The starting design was an 84-residue helical minibinder directed at a HECT domain-containing protein from Guillardia theta.

Target sequence: MLSVFSPEEMQQKLWSDLQWDEIKLEKIVRPGPMWPEDKEQINWLRKEMLAMDMPQRRAFIKFVTASVCMPPEENPIIVHPQVTSRKDMEDWDRKLPTCRTCANYLYLPPYSSHLILQERLGKAIWEEHIAFD

Starting design: SLLLKFLEKILGPAGNANSPKAAELSEETVMHYLDFLEQLMGDDMSEKDRQFIREAAKSPEGRKKAMKKIRKIMKNFIEELKNQ

The binder sat on the target mainly through its first two helices. In helix 1, Phe6 lay among the target's Trp35, Pro36, Pro81, Val83, Trp92 and Pro110. In helix 2, Phe36 covered the target's Met34, Pro81 and Val83, while His32 and Asp35 hydrogen-bonded to target Tyr105 and Tyr107. Salt bridges joined binder Lys9 to target Asp38, and binder Asp44 and Glu80 to target Arg86.

All structures and binding effects here were predicted from modelled interfaces, and none was measured. Mutations always refer to the binder, and each mutant was compared with the parent sequence, the best design up to that point.

## Mutant 1: N16Q

N16Q ranked level with the parent sequence, which was retained. Neither amide at this loop position made a lasting contact with the target, so the extra methylene had little to act on.

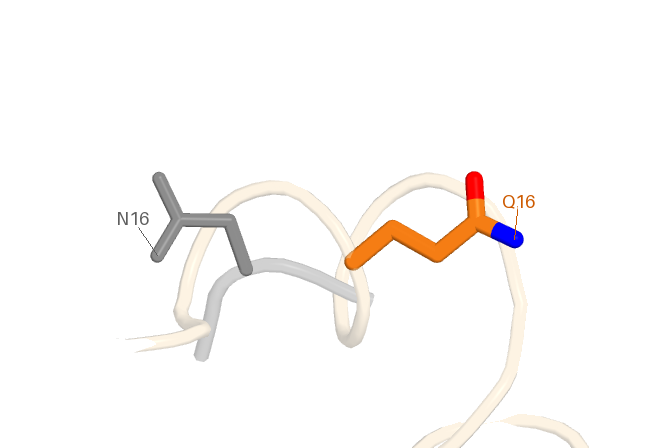
N16Q with the old binder laid onto the new pose, the old side chain gray and the new one orange; target residues, blue in these close-ups, are too distant to appear. Throughout, dashed lines are the polar contacts of just the one model drawn; the description keeps to bonds found in a majority of the models.

## Mutant 2: N18L/L40K

N18L/L40K ranked far lower and was dropped. The binder's Asn18 had been in a loop clear of the target, whereas Leu40 in helix 2 had rested on target Val83. The mutant could not be placed reliably. A charge beside valine is a plausible cause, though the two mutations were not separated.

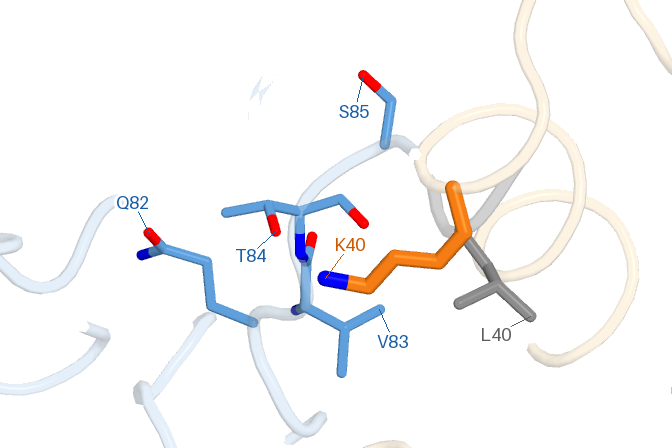
L40K laid onto the earlier pose, near target Gln82, Val83, Thr84 and Ser85.

## Mutant 3: F36M

F36M came out behind in the prediction. The binder's Phe36 had spanned the target's Met34, Pro81 and Val83, and with methionine the pose became uncertain. Hydrophobicity alone was apparently not enough, and the patch may need a broad, rigid ring. Phenylalanine stayed.

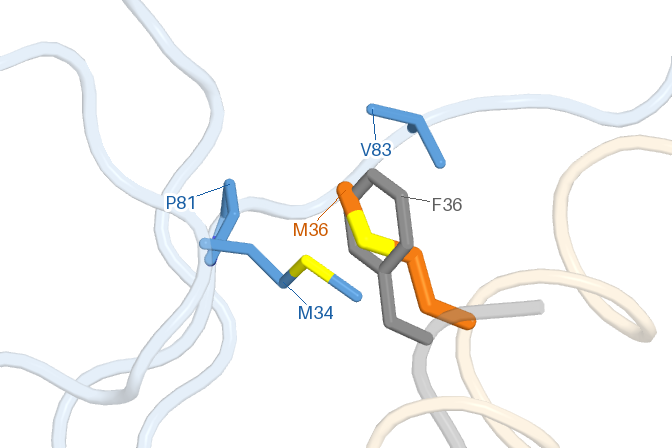
F36M beside target Met34, Pro81 and Val83.

## Mutant 4: F77L

With F77L the ranking hardly moved, and the parent sequence stood. Phe77 in helix 4 had only grazed target Arg86. Leucine lay against it more closely, and binder Glu28 gained a hydrogen bond to target Tyr105, but these additions brought no predicted advantage.

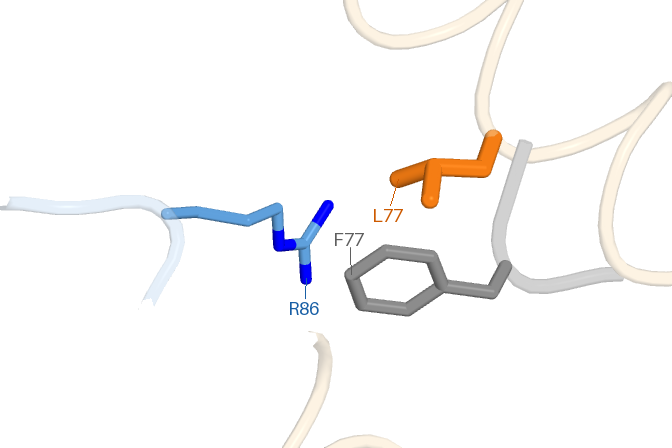
F77L beside target Arg86.

## Mutant 5: L3P

L3P ranked higher and became the parent sequence. Proline kept leucine's contacts with target Met89 and Trp92. Binder Leu2 moved from target Trp92 to Ser112, and binder Glu28 and Gln39 gained hydrogen bonds to target Tyr105 and the Ser85 backbone, respectively. Proline is well tolerated in a helix's first turn, where its missing amide hydrogen is not needed, and it may have helped seat helix 1.

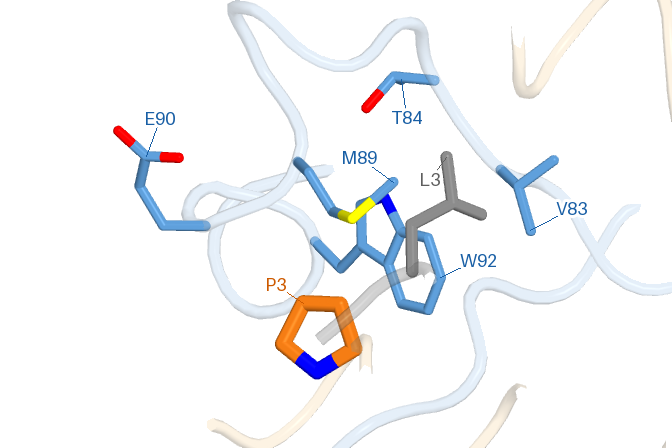
L3P near target Val83, Met89, Glu90 and Trp92.

## Mutant 6: F6W

The prediction put F6W ahead, and it was carried forward. Tryptophan kept phenylalanine's contacts with the target's Trp35, Pro36, Pro81, Trp92 and Pro110, and added a hydrogen bond to target Gln41. Binder Leu7 also settled against target Met89 and Trp92. Indole probably suited this pocket because it offers both a wide face for the surrounding rings and an NH donor.

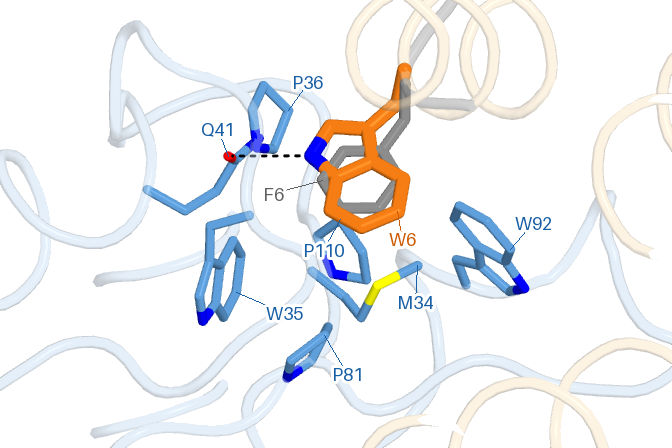
F6W among target Trp35, Pro36, Gln41, Pro81, Trp92 and Pro110.

## Mutant 7: D44E/R54K

D44E/R54K ranked higher, and both mutations entered the parent sequence. Loop position 44 formed a salt bridge with target Arg86 before and after, while position 54 in helix 3 stayed off the target. Glutamate's longer reach may have eased the pairing, although this mutant alone could not assign the credit.

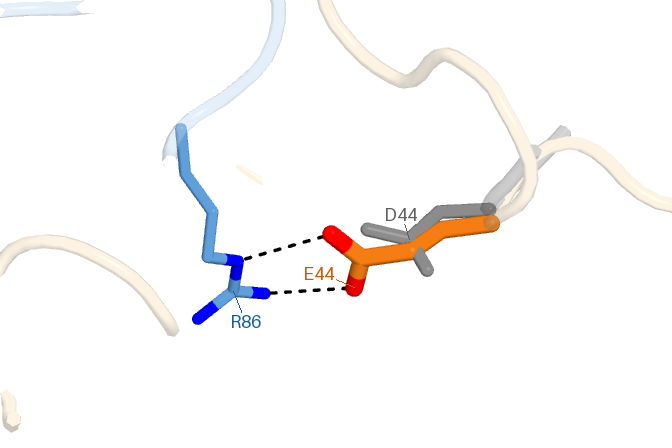
D44E beside target Arg86.

## Mutant 8: P3S/W6E

P3S/W6E fell far behind in the prediction and was discarded. It removed the proline lying on target Met89 and Trp92 along with the indole in the pocket, and no dependable pose remained. Burying a carboxylate among nonpolar rings would be costly, though the serine may also have contributed.

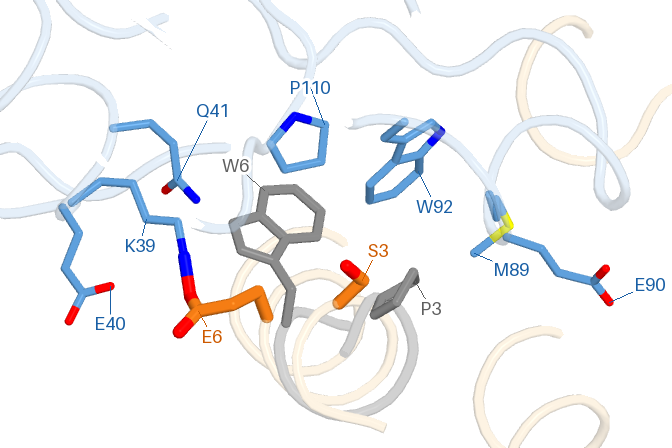
W6E and P3S near target Gln41, Met89, Trp92 and Pro110.

## Mutant 9: S1G/E27P

S1G/E27P ranked about the same and was not adopted. Neither the binder's N-terminal residue nor position 27 in helix 2 engaged the target, before or after, which probably explains the indifference.

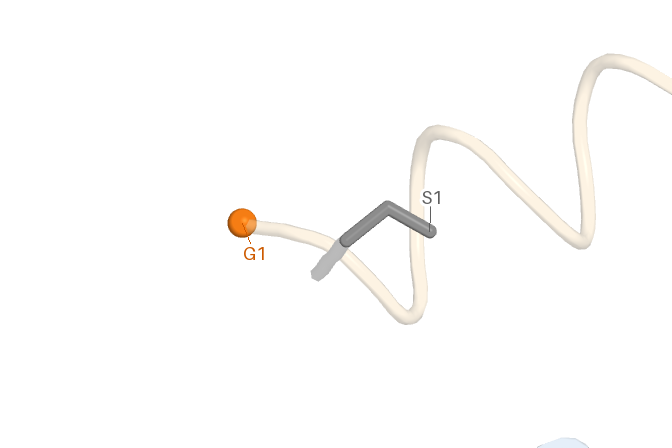
S1G with the old binder laid onto the new pose, and no target residue near enough to draw.

## Mutant 10: S1G/P3L/W6F/L11P

S1G/P3L/W6F/L11P ranked much lower, leaving the parent sequence in place. The binder shifted on the target. Gly1 remained free, Leu3 met target Ser85 instead of Met89 and Trp92, and Phe6 filled the pocket without bonding to target Gln41. Pro11 newly touched target Glu37, while binder Lys9 lost its bridge to target Asp38. Two favorable mutations had been reversed, and a proline this late in helix 1 may also have distorted it.

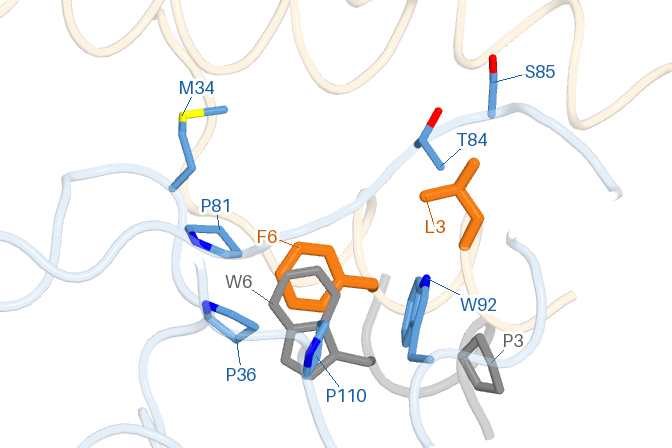
W6F and P3L near target Pro36, Pro81, Ser85, Trp92 and Pro110.

## Mutant 11: K9L/D35G/E44H/Q84F

K9L/D35G/E44H/Q84F came out far behind and was set aside. Binder Lys9 had paired with target Asp38 and Glu40, binder Glu44 and Gln84 had held target Arg86, and Asp35 had brushed target Tyr107. The mutant had no trustworthy pose. Losing polar partners at both sites could explain this, as could a flexible glycine within helix 2.

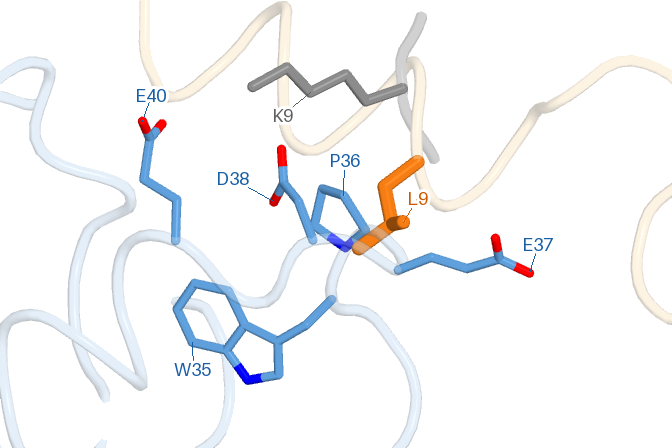
K9L laid onto the earlier pose, near target Pro36, Asp38 and Glu40.

## Mutant 12: S1Q/H32D

S1Q/H32D was roughly even with the parent sequence, which stayed. Position 1 again made no steady contact. In helix 2, Asp32 packed less against target Tyr105 than histidine had, but kept the hydrogen bond to it and the contacts with target Pro33 and His80. The imidazole therefore seemed dispensable.

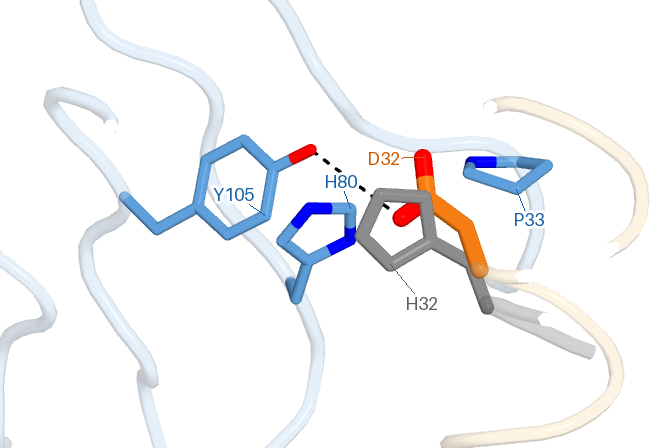
H32D beside target Pro33, His80 and Tyr105.

## Mutant 13: W6F/Y33D

The prediction ranked W6F/Y33D lower, and neither mutation was kept. Phe6 lacked the hydrogen bond to target Gln41, and binder Leu7 came off target Trp92. In helix 2, Asp33 retained tyrosine's contact with target Met34 but lost Pro33. The result agreed with the earlier preference for tryptophan, leaving the aspartate's share unclear.

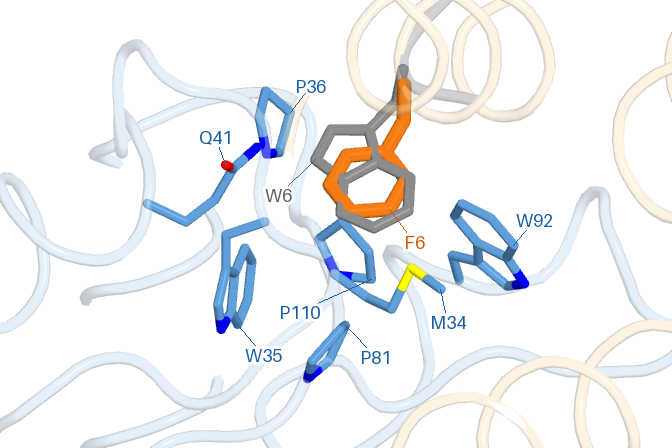
W6F among target Trp35, Pro36, Gln41, Trp92 and Pro110.

## Mutant 14: L40I/E44D

L40I/E44D ranked far below the parent sequence and was rejected. Ile40 pressed on target Val83 and Met89, which leucine had only skimmed, but Asp44 no longer reached target Arg86. Binder His32 and Gln39 also lost hydrogen bonds to target Tyr105 and the Pro81 backbone. The β-branched isoleucine may have displaced helix 2, compounding the shortened acid.

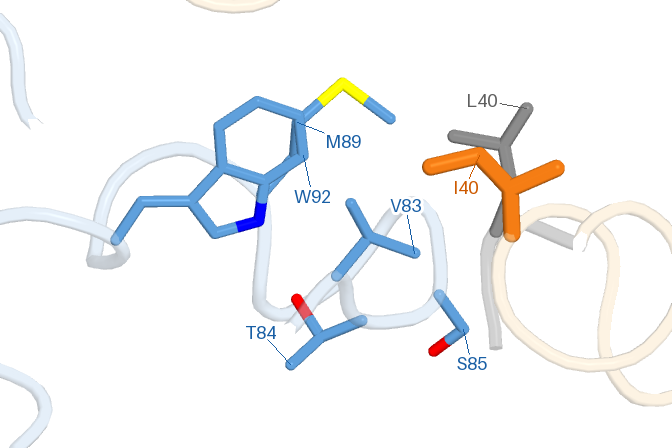
L40I near target Val83, Ser85 and Met89.

## Mutant 15: L11F

L11F came out behind in the prediction, so leucine remained. Leu11 in helix 1 had made no steady target contact, whereas phenylalanine reached target Met34. Binder Met74 lost its own contact with that methionine, Leu7 left target Trp92, and Gln39 lost its bond to the target's Pro81 backbone. Despite some gains elsewhere, the ring seemed to crowd an already occupied surface.

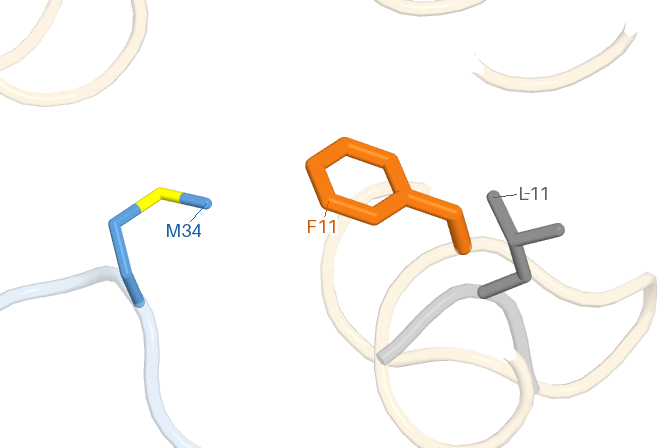
L11F beside target Met34.

## Mutant 16: H32A/D35E

H32A/D35E came out ahead in the prediction and became the parent sequence. Ala32 kept only the contact with target Pro33, giving up His80 and Tyr105. One helical turn along, Asp35 had hardly reached target Tyr107, but Glu35 packed against it, hydrogen-bonded to it and formed a salt bridge with target Arg100. The longer acid was the likelier source of the gain, though it was not tried alone.

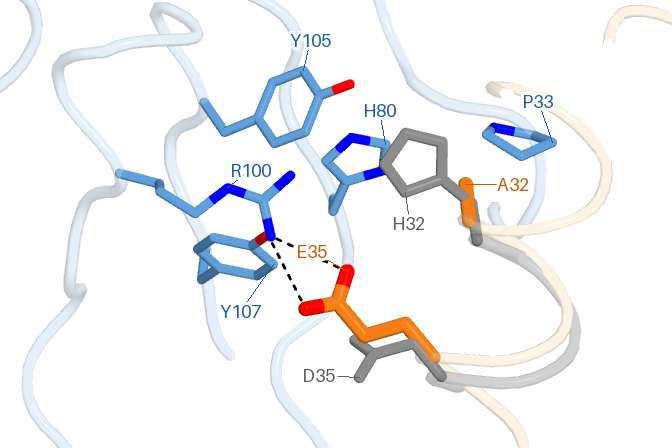
H32A and D35E near target Pro33, His80, Arg100, Tyr105 and Tyr107.

## Mutant 17: W6L/K9R/P13K/E28D

W6L/K9R/P13K/E28D ranked far lower and was abandoned. Leu6 lost tryptophan's contacts with target Trp35, Pro81 and Gln41. Arg9 paired with target Asp38 but no longer Glu40, and Asp28 lost the bond to target Tyr105. In the loop, Lys13 gained hydrogen bonds to the target backbone at Pro33 and Trp35. These did not compensate, and an underfilled pocket was a likely part of the cost.

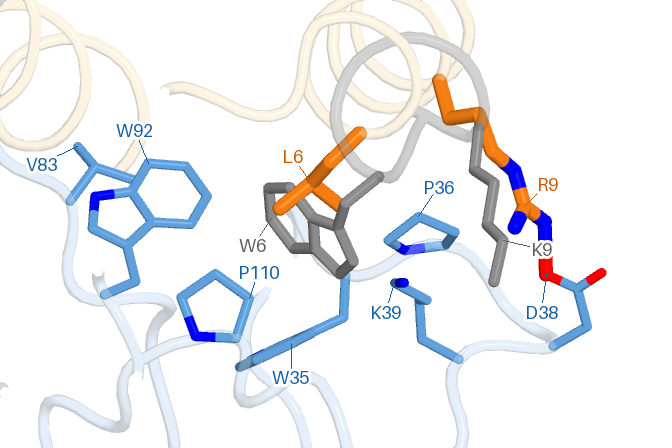
W6L and K9R near target Trp35, Pro36, Asp38, Trp92 and Pro110.

## Mutant 18: E44D

On its own, E44D ranked lower, and glutamate was retained. Aspartate still formed the salt bridge with target Arg86, so the contacts did not explain the drop. The shorter side chain may have paired in a more strained geometry. This result suggested that D44E had contributed to the gain in mutant 7.

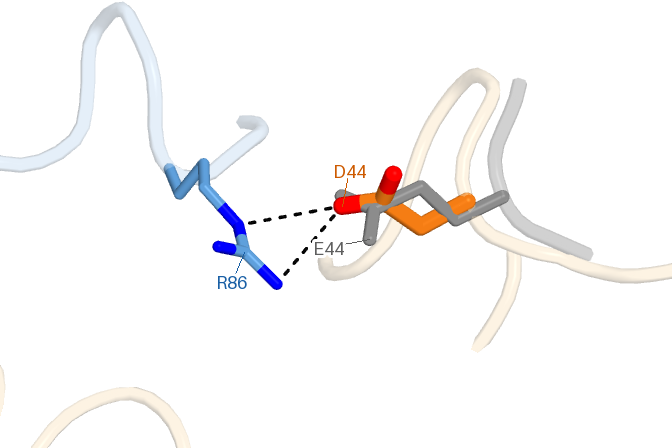
E44D beside target Arg86.

## Mutant 19: E28M/A32E/Y33S/F77Y

E28M/A32E/Y33S/F77Y ranked higher, and all four mutations were kept. Met28 gave up the hydrogen bond to target Tyr105, but Glu32 supplied one and extended alanine's contact with target Pro33 to His80 and Tyr105. Ser33 only skimmed target Pro33 and Met34, which tyrosine had covered. Tyr77 still lay against target Arg86 and added a hydrogen bond to it. The new polar contacts may have outweighed the losses, but no mutation could be credited individually.

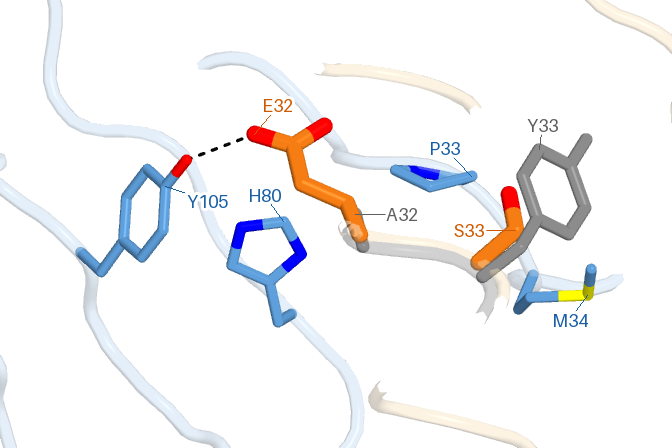
A32E and Y33S near target Pro33, Met34, His80 and Tyr105.

## The final design and what the target favored

Mutant 19 was the best design overall. It ranked far higher than the start, with a confidently predicted interface, and carried L3P/F6W/E28M/H32E/Y33S/D35E/D44E/R54K/F77Y.

Final design: SLPLKWLEKILGPAGNANSPKAAELSEMTVMESLEFLEQLMGDEMSEKDRQFIKEAAKSPEGRKKAMKKIRKIMKNYIEELKNQ

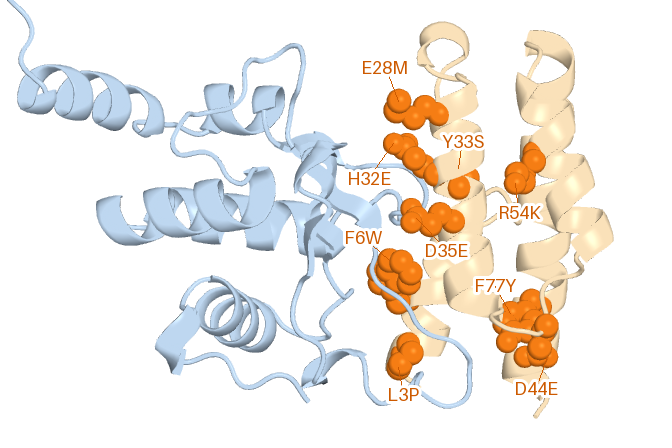
The final complex, with the target pale blue, the binder pale orange and side chains that differ from the start as orange spheres.

The predictions favored a nonpolar center built on binder Trp6, in the pocket lined by target Trp35, Pro36, Pro81, Trp92 and Pro110 and within bonding distance of Gln41. Binder Phe36 supplied a ring over target Met34, Pro81 and Val83. Around these, binder Pro3 and Leu7 covered target Met89 and Trp92, and Leu40 rested on target Val83.

At the edges, the predictions favored long, complementary polar side chains. Binder Glu44 suited target Arg86, which was also held by binder Tyr77, Glu80 and Gln84. Binder Glu35 met target Arg100 and Tyr107, Lys9 met target Asp38 and Glu40, and Gln39 bonded to the target backbone. Binder position 32 was permissive, and position 33 could do without a ring.

Single mutations argued against methionine at binder position 36, aspartate at 44 and phenylalanine at 11. Combined mutations, less conclusively, argued against a small or charged residue at 6, lysine or isoleucine at 40, proline at 11, and removing several polar contacts at once. Added contacts were not enough in themselves, and the predictions tended to reward them when the main anchors stayed in place.